# Substitutions in a minibinder against a Chitinibacteraceae transcriptional repressor

The target is a transcriptional repressor from Chitinibacteraceae, or possibly one domain of it: MMSDHDVQSALTEVESICKQKSIQLTPIRKLAFSLLLTAPNGLKAYELLDKIKLQKSSATPPTAYRALDFLLEHGFAHKISKLNTFVACKHLCHHADTPSFLLICPCCQNVTEYDNESMNHSLIDALAASGFRLMEKEIEITATCPGCLTLGR

The starting design is a 69-residue minibinder: SRRRRRLLREARAMERYFPEFLADLIYAYLELRGRISPEERREVLEKILRMIEEWLAEYEEVLAAIRRA

This is the structural model for those sequences.
Amino acid sequence: MMSDHDVQSALTEVESICKQKSIQLTPIRKLAFSLLLTAPNGLKAYELLDKIKLQKSSATPPTAYRALDFLLEHGFAHKISKLNTFVACKHLCHHADTPSFLLICPCCQNVTEYDNESMNHSLIDALAASGFRLMEKEIEITATCPGCLTLGR
Amino acid sequence: SRRRRRLLREARAMERYFPEFLADLIYAYLELRGRISPEERREVLEKILRMIEEWLAEYEEVLAAIRRA
């Protein structure tokens, strides 16, 4: 669970990245990012819309999908295909040429963003040795989390 | 021209996401239906219909704006 300081720090970083790249961070886009940050298991698109409507009642389903599209395009969020769920990126400074590993616990459904530079390079090198170029930006791995392992699953 | 190009990109994005939006709503209903009463099921289906109508209405507004641009 992120503290208020951690949420504000991530928001400040997104604002800085957007200013540096001349990308427009509209109020809706910023709100969507903050809502994802404060959702520990992520949000489905319709859940994001419901939360947006609490602050902007005129929001419609396309409002949520346009905001998600923006966040995904710029690496501020990840889509978890196995869960059809969106999570805020917690490693905004990660290397653009390497994938993010998303560890999904099958017991509690918690999603952990795992960033391991050595593993990324090994994967990329192994694929390249066989003539393949890794195109994925996110790699989903089902793995029981430490908490659930301690409880015996 | 710039406005028209922006509106065209918006329309294409809405067209691209519509199937995913519909699938999300269907899966939400299927997850809930066994846990709620028939009256509650009707209420959820009505909400789903309203959300679809909102999407389509906004899409039609974008198309109308493109014709004017």

The site on the target is mostly helical. Its Y46, P61, P62 and Y65 offer rings for nonpolar packing, while D50, T60, R66, D69, K79 and N84 offer charges and hydrogen bonds. The binder meets it with two helices, the first carrying Y17, F21, D24 and A28, and the second M51, W55 and E58.

All structures and binding effects described here come from computation, and none is an experimental measurement. Each step alters the template, meaning the best design so far, and is compared with it.

## Step 1: W55->F + E58->K

Together, W55->F + E58->K give a large predicted gain and are carried forward. The smaller ring at binder position 55 still rests on the target's P61 and P62 but leaves Y65. Lysine at 58 only packs against target T60, where glutamate offers a hydrogen bond along with P62 packing and a salt bridge to R66.

These local losses hardly explain a gain. However, the binder also shifts, bringing its A13 and Y17 onto target P62 and its M14 onto T60. The new seating may be responsible, though neither substitution can be credited alone.

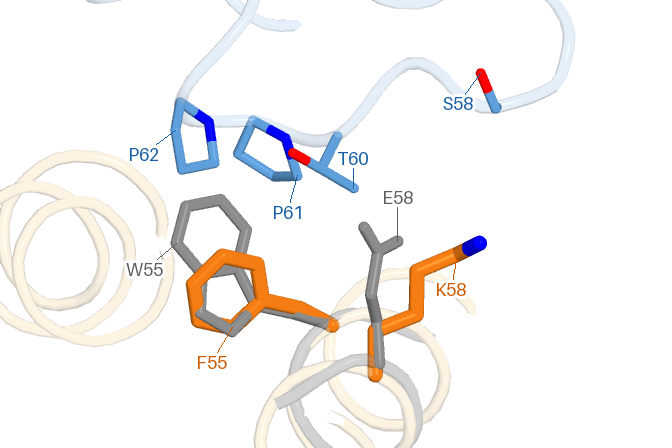
W55->F + E58->K near target S58, T60, P61 and P62, with the old binder laid onto the new pose, old side chains gray, new ones orange and target residues blue. In every panel, a dashed line is a polar contact in that particular model; the description keeps to bonds found in a majority of the models.

## Step 2: M14->Y + D24->Y

With M14->Y + D24->Y, the design ranks far worse and has no reliable placement on the target. In the template, M14 lies against target T60 and P62, and D24 hydrogen-bonds to target Y65 and N84. Bulky rings may fit poorly at either spot.

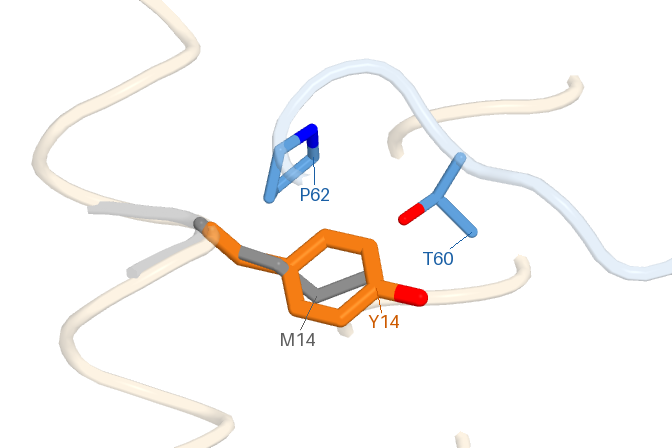
M14->Y near target T60 and P62, with the variant laid onto the template's pose.

## Step 3: L25->W + A28->V

A large predicted loss follows L25->W + A28->V. Both original first-helix residues nestle against the target's Y46. Enlarging them together may crowd that ring, but the variant's position is too uncertain to tell.

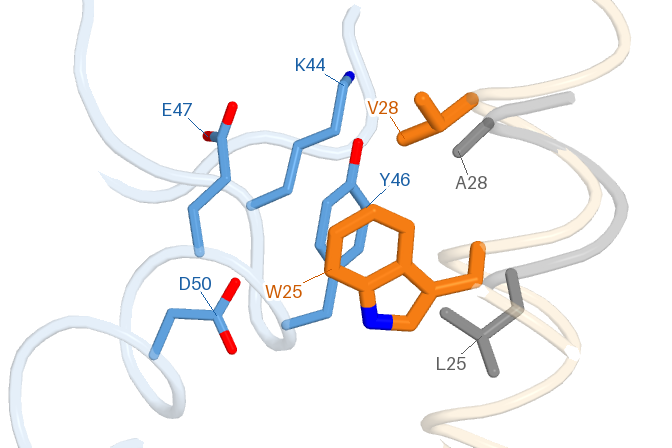
L25->W + A28->V, overlaid on the template's pose beside target K44, Y46, E47 and D50.

## Step 4: A28->L

On its own, A28->L ranks far worse. Despite its size, leucine only grazes target Y46. The binder moves, its A13 and Y17 leave target P62, and its R9 approaches the like-charged target R66. A salt bridge gained between binder R16 and target D69 apparently cannot compensate.

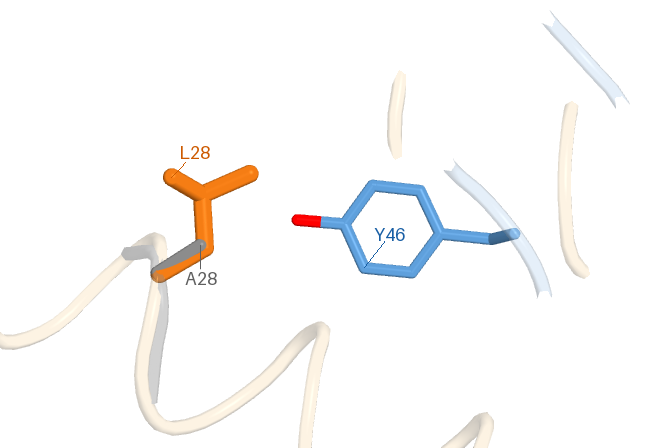
A28->L beside target Y46, with the old binder laid onto the new pose.

## Step 5: E53->R

E53->R brings a predicted gain and joins the template. Neither side chain at this second-helix position keeps a steady hold on the target. Elsewhere, binder M14 loses target T60 and binder F55 loses P62, so the contacts do not explain the improvement.

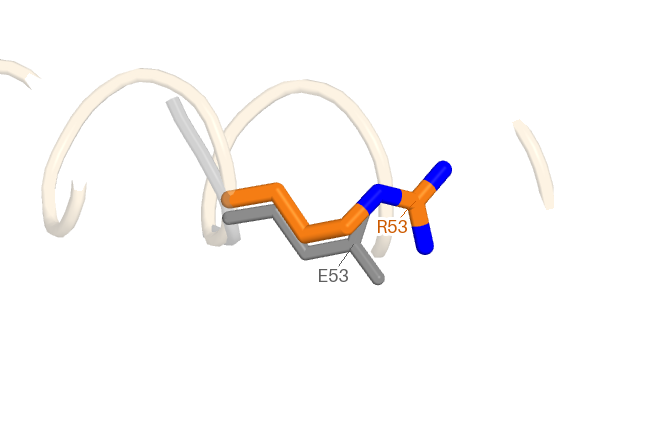
E53->R, with no target residue close enough to be drawn.

## Step 6: R16->I + F21->L

The pair R16->I + F21->L ranks far worse, and no dependable pose emerges. The template's R16 forms a salt bridge with target D69, while its F21 covers target P61 and Y65. Isoleucine lacks the charge and leucine the broad aromatic face, so either could contribute.

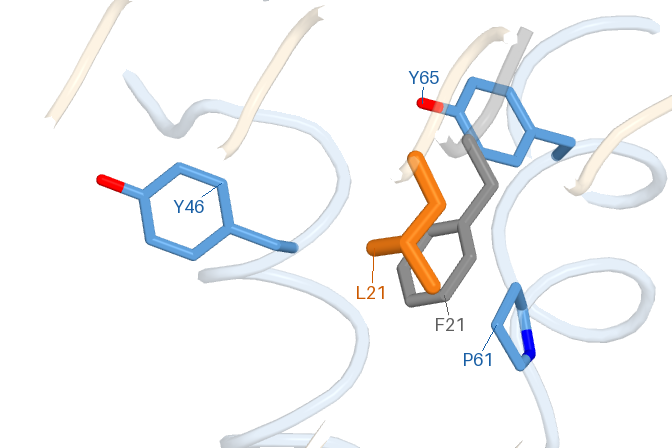
F21->L among target Y46, P61 and Y65.

## Step 7: D24->I + K58->N

D24->I + K58->N produces a large predicted loss, leaving the binding mode unresolved. Binder K58 only brushes target T60, whereas D24 makes hydrogen bonds to target Y65 and N84 that an isoleucine side chain cannot. Position 24 is the likelier cause, although this step does not isolate it.

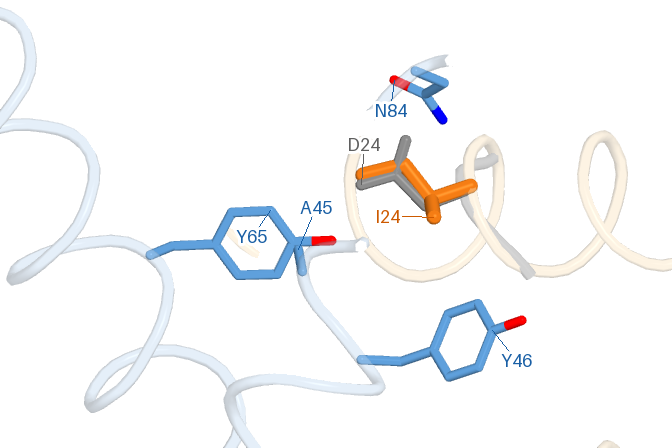
D24->I, overlaid on the template's pose near target A45, Y46, Y65 and N84.

## Step 8: Y27->A + A28->L

The ranking is essentially unchanged by Y27->A + A28->L, and the template stays. Binder Y27 has no steady target partner, and its replacement just reaches target N84. L28 now packs against target Y46, while binder L25 loses that contact. Removing the neighboring tyrosine may help accommodate leucine, but the template has also acquired R53 since step 4.

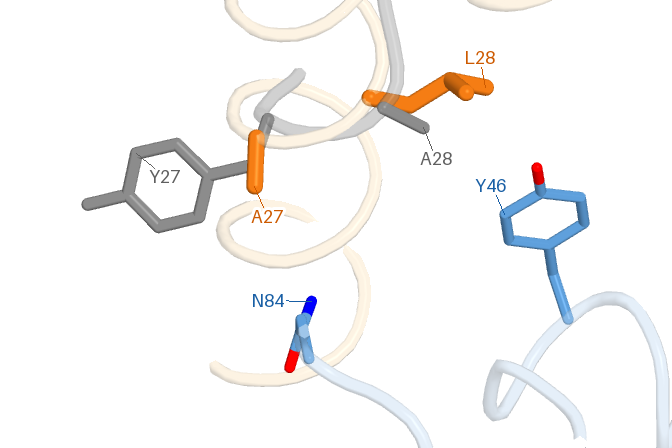
Y27->A + A28->L beside target Y46 and N84.

## Step 9: A28->S

A28->S ranks about level with the template and is not kept. The small serine retains target Y46, adds packing against K44 and hydrogen-bonds to N84. Binder D24 gives up its own bond to N84 while gaining other contacts, including a salt bridge to target K79. The rearrangement seems to be an even trade.

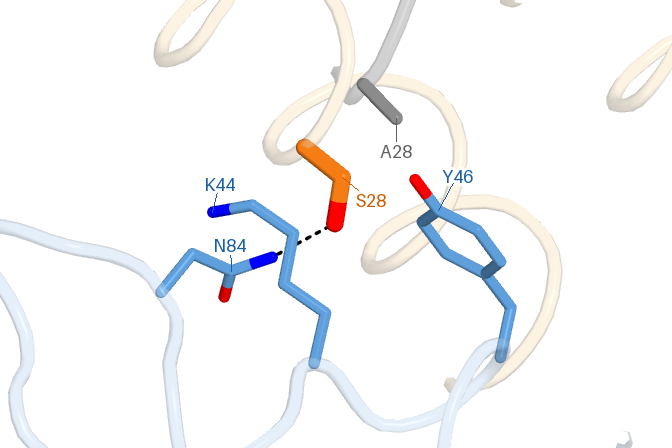
A28->S with target K44, Y46 and N84.

## Step 10: M51->N

For M51->N, the result is a predicted loss. The template's methionine reaches from the second helix to target Y46, but the shorter, polar asparagine finds no lasting partner. Lost nonpolar packing is a plausible reason.

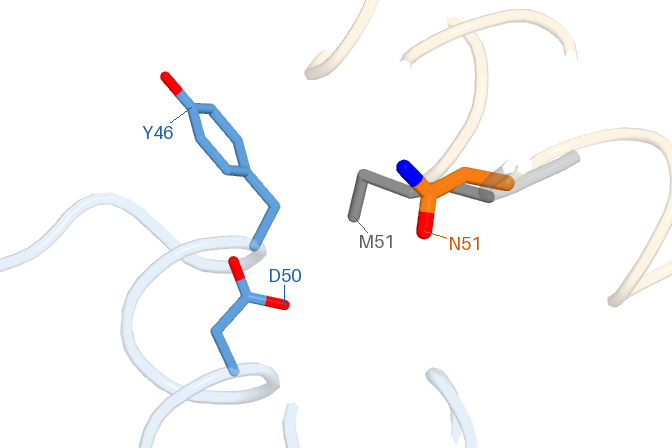
M51->N near target Y46 and D50.

## Step 11: Y17->K

Y17->K ranks far worse, with no trustworthy pose. The binder's tyrosine lies against target P62, Y65, R66 and D69 and hydrogen-bonds to D69. Lysine could in principle pair with that aspartate, but it lacks a ring and may be repelled by R66.

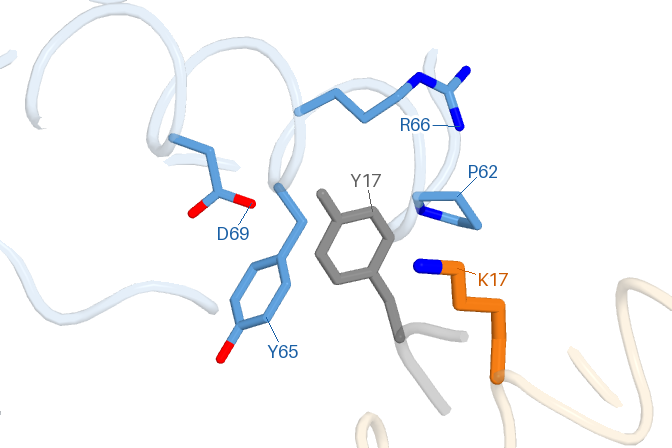
Y17->K among target P62, Y65, R66 and D69.

## Step 12: A28->I

The design ranks worse with A28->I. Isoleucine keeps alanine's contact with target Y46, but binder L25 loses its own. The same exchange carries no clear cost in step 8, so isoleucine's branching near the backbone, which suits helices less well, may also matter.

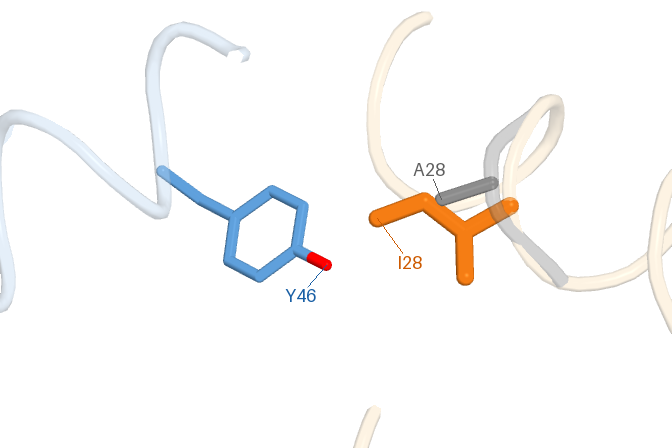
A28->I beside target Y46.

## Step 13: D24->A

D24->A alone causes a large predicted loss, and the binder can no longer be placed with confidence. Alanine adds no bulk and is comfortable in a helix. That points to the missing carboxylate, the template's link to target Y65 and N84, as the probable cause.

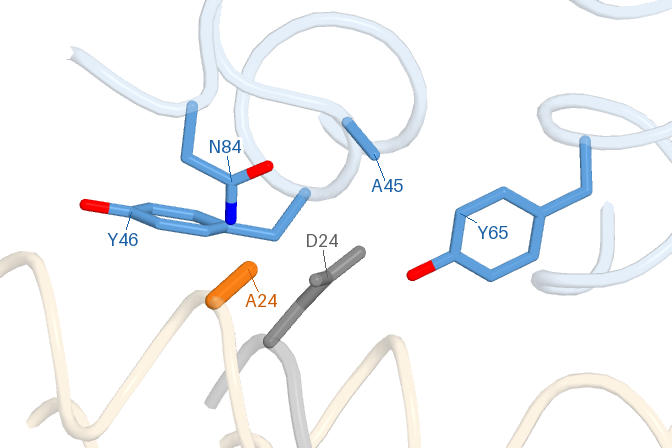
D24->A near target A45, Y46, Y65 and N84.

## Step 14: M14->L + F55->W

Combined, M14->L + F55->W rank far worse. Leucine preserves methionine's packing on target P62, and tryptophan extends position 55 from target P61 to P62 and Y65. Meanwhile binder F21 loses P61, perhaps displaced by the larger ring. Whichever substitution is responsible, touching more of the target does not guarantee better predicted binding.

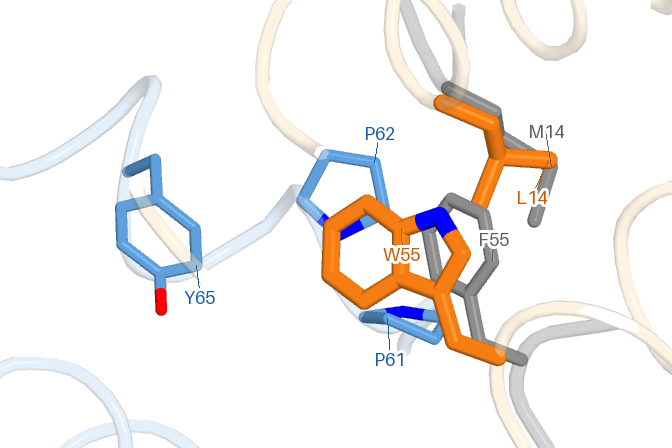
M14->L + F55->W with target P61, P62 and Y65.

## Step 15: Y17->R + L25->F

Y17->R + L25->F leads to a large predicted loss and an uncertain pose. As in step 11, a positive charge replaces the binder's ring beside target R66. Phenylalanine also adds bulk where binder L25 meets target Y46, and the effects cannot be separated.

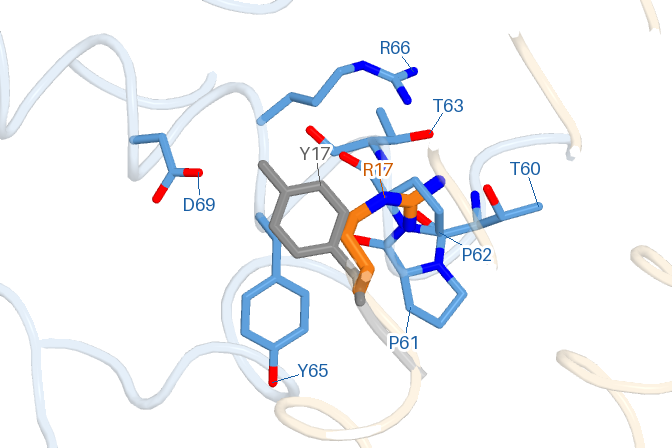
Y17->R, overlaid on the template's pose near target residues including P62, Y65, R66 and D69.

## Step 16: Y17->M + D24->M

After Y17->M + D24->M, the design ranks far worse and lacks a credible docked position. Methionine cannot reproduce the hydrogen bonds from binder Y17 to target D69, or from binder D24 to target Y65 and N84. Step 13 suggests that losing the aspartate could suffice.

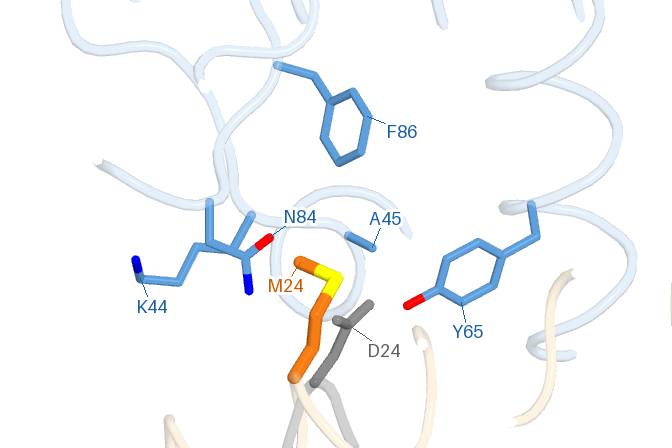
D24->M among target K44, A45, Y65, N84 and F86.

## Step 17: Y17->H + K58->E

Y17->H + K58->E yields a predicted gain, and both substitutions enter the template. Histidine covers less of the target than tyrosine but retains ring packing on Y65 and the hydrogen bond to D69. Where lysine merely skims target T60, the restored glutamate hydrogen-bonds to it, rests on P62 and pairs with R66.

The pose shifts, adding salt bridges from binder E10 to target R66 and from binder E20 to target K79, while binder D24 loses its hydrogen bond to Y65. Better charge pairing may underlie the gain, but the credit belongs to the pair.

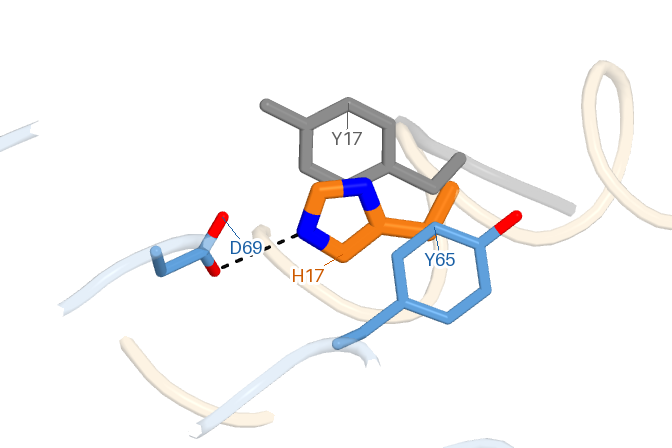
Y17->H beside target Y65 and D69, with the old binder laid onto the new pose.

## Step 18: E20->M + E58->K

E20->M + E58->K ranks far worse. Binder position 20 trades its salt bridge with target K79 for packing on Y65. Lysine at 58 loses the bridge to target R66 and scarcely reaches T60 and P62, while binder F21 and F55 lose target Y46 and Y65, respectively. The broken charge pairs probably outweigh the gains, which include a bridge from binder R16 to target D69.

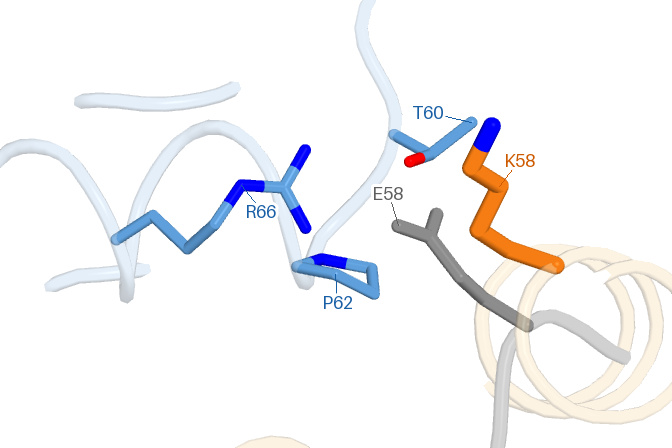
E58->K near target T60, P62 and R66.

## The resulting design

The best design is the template from step 17, which carries Y17->H + E53->R + W55->F, with position 58 back at glutamate. It ranks far better than the start, and its interface is predicted with confidence.

Its sequence is: SRRRRRLLREARAMERHFPEFLADLIYAYLELRGRISPEERREVLEKILRMIREFLAEYEEVLAAIRRA

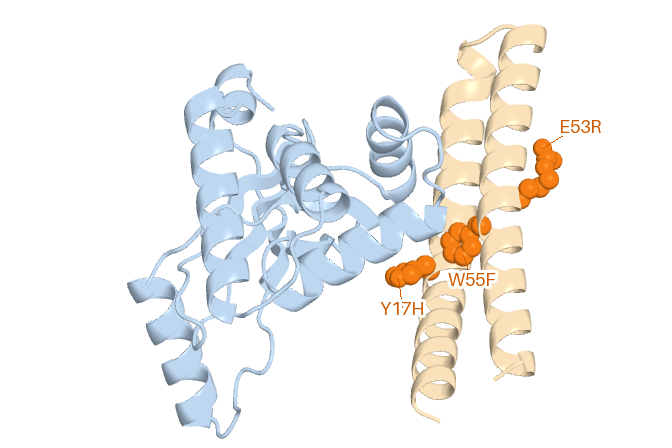
The whole final complex, with the target pale blue, the binder pale orange and the side chains that differ from the start as orange spheres.

## What this target wants from a binder

The predictions favor a nonpolar center, with binder M14, F21, L25, A28 and F55 covering the target's Y46, P61, P62 and Y65. Alanine or serine is safest at 28, where larger residues are neutral at best. Methionine is preferred to asparagine at 51. Phenylalanine at 55 accompanies better rankings than tryptophan, although that exchange is never made alone.

At binder position 17, they favor a ring that can hydrogen-bond to target D69, either histidine or tyrosine. At 24 they favor aspartate: every variant replacing it ranks far worse, even though in the final pose it packs against target K44 and Y46 without its earlier hydrogen bonds. Arginine at binder position 53 helps for reasons the contacts leave open.

Around this center, the favored design matches charges, pairing its E10 and E58 with target R66, E20 with target K79, E54 with target K53 and K47 with target D50. No such pair is tested in isolation, and step 1 shows that a design can improve while giving some up. The clearest things to avoid are removing the binder's D24, putting a flexible positive side chain at 17, and adding bulk against the target's Y46.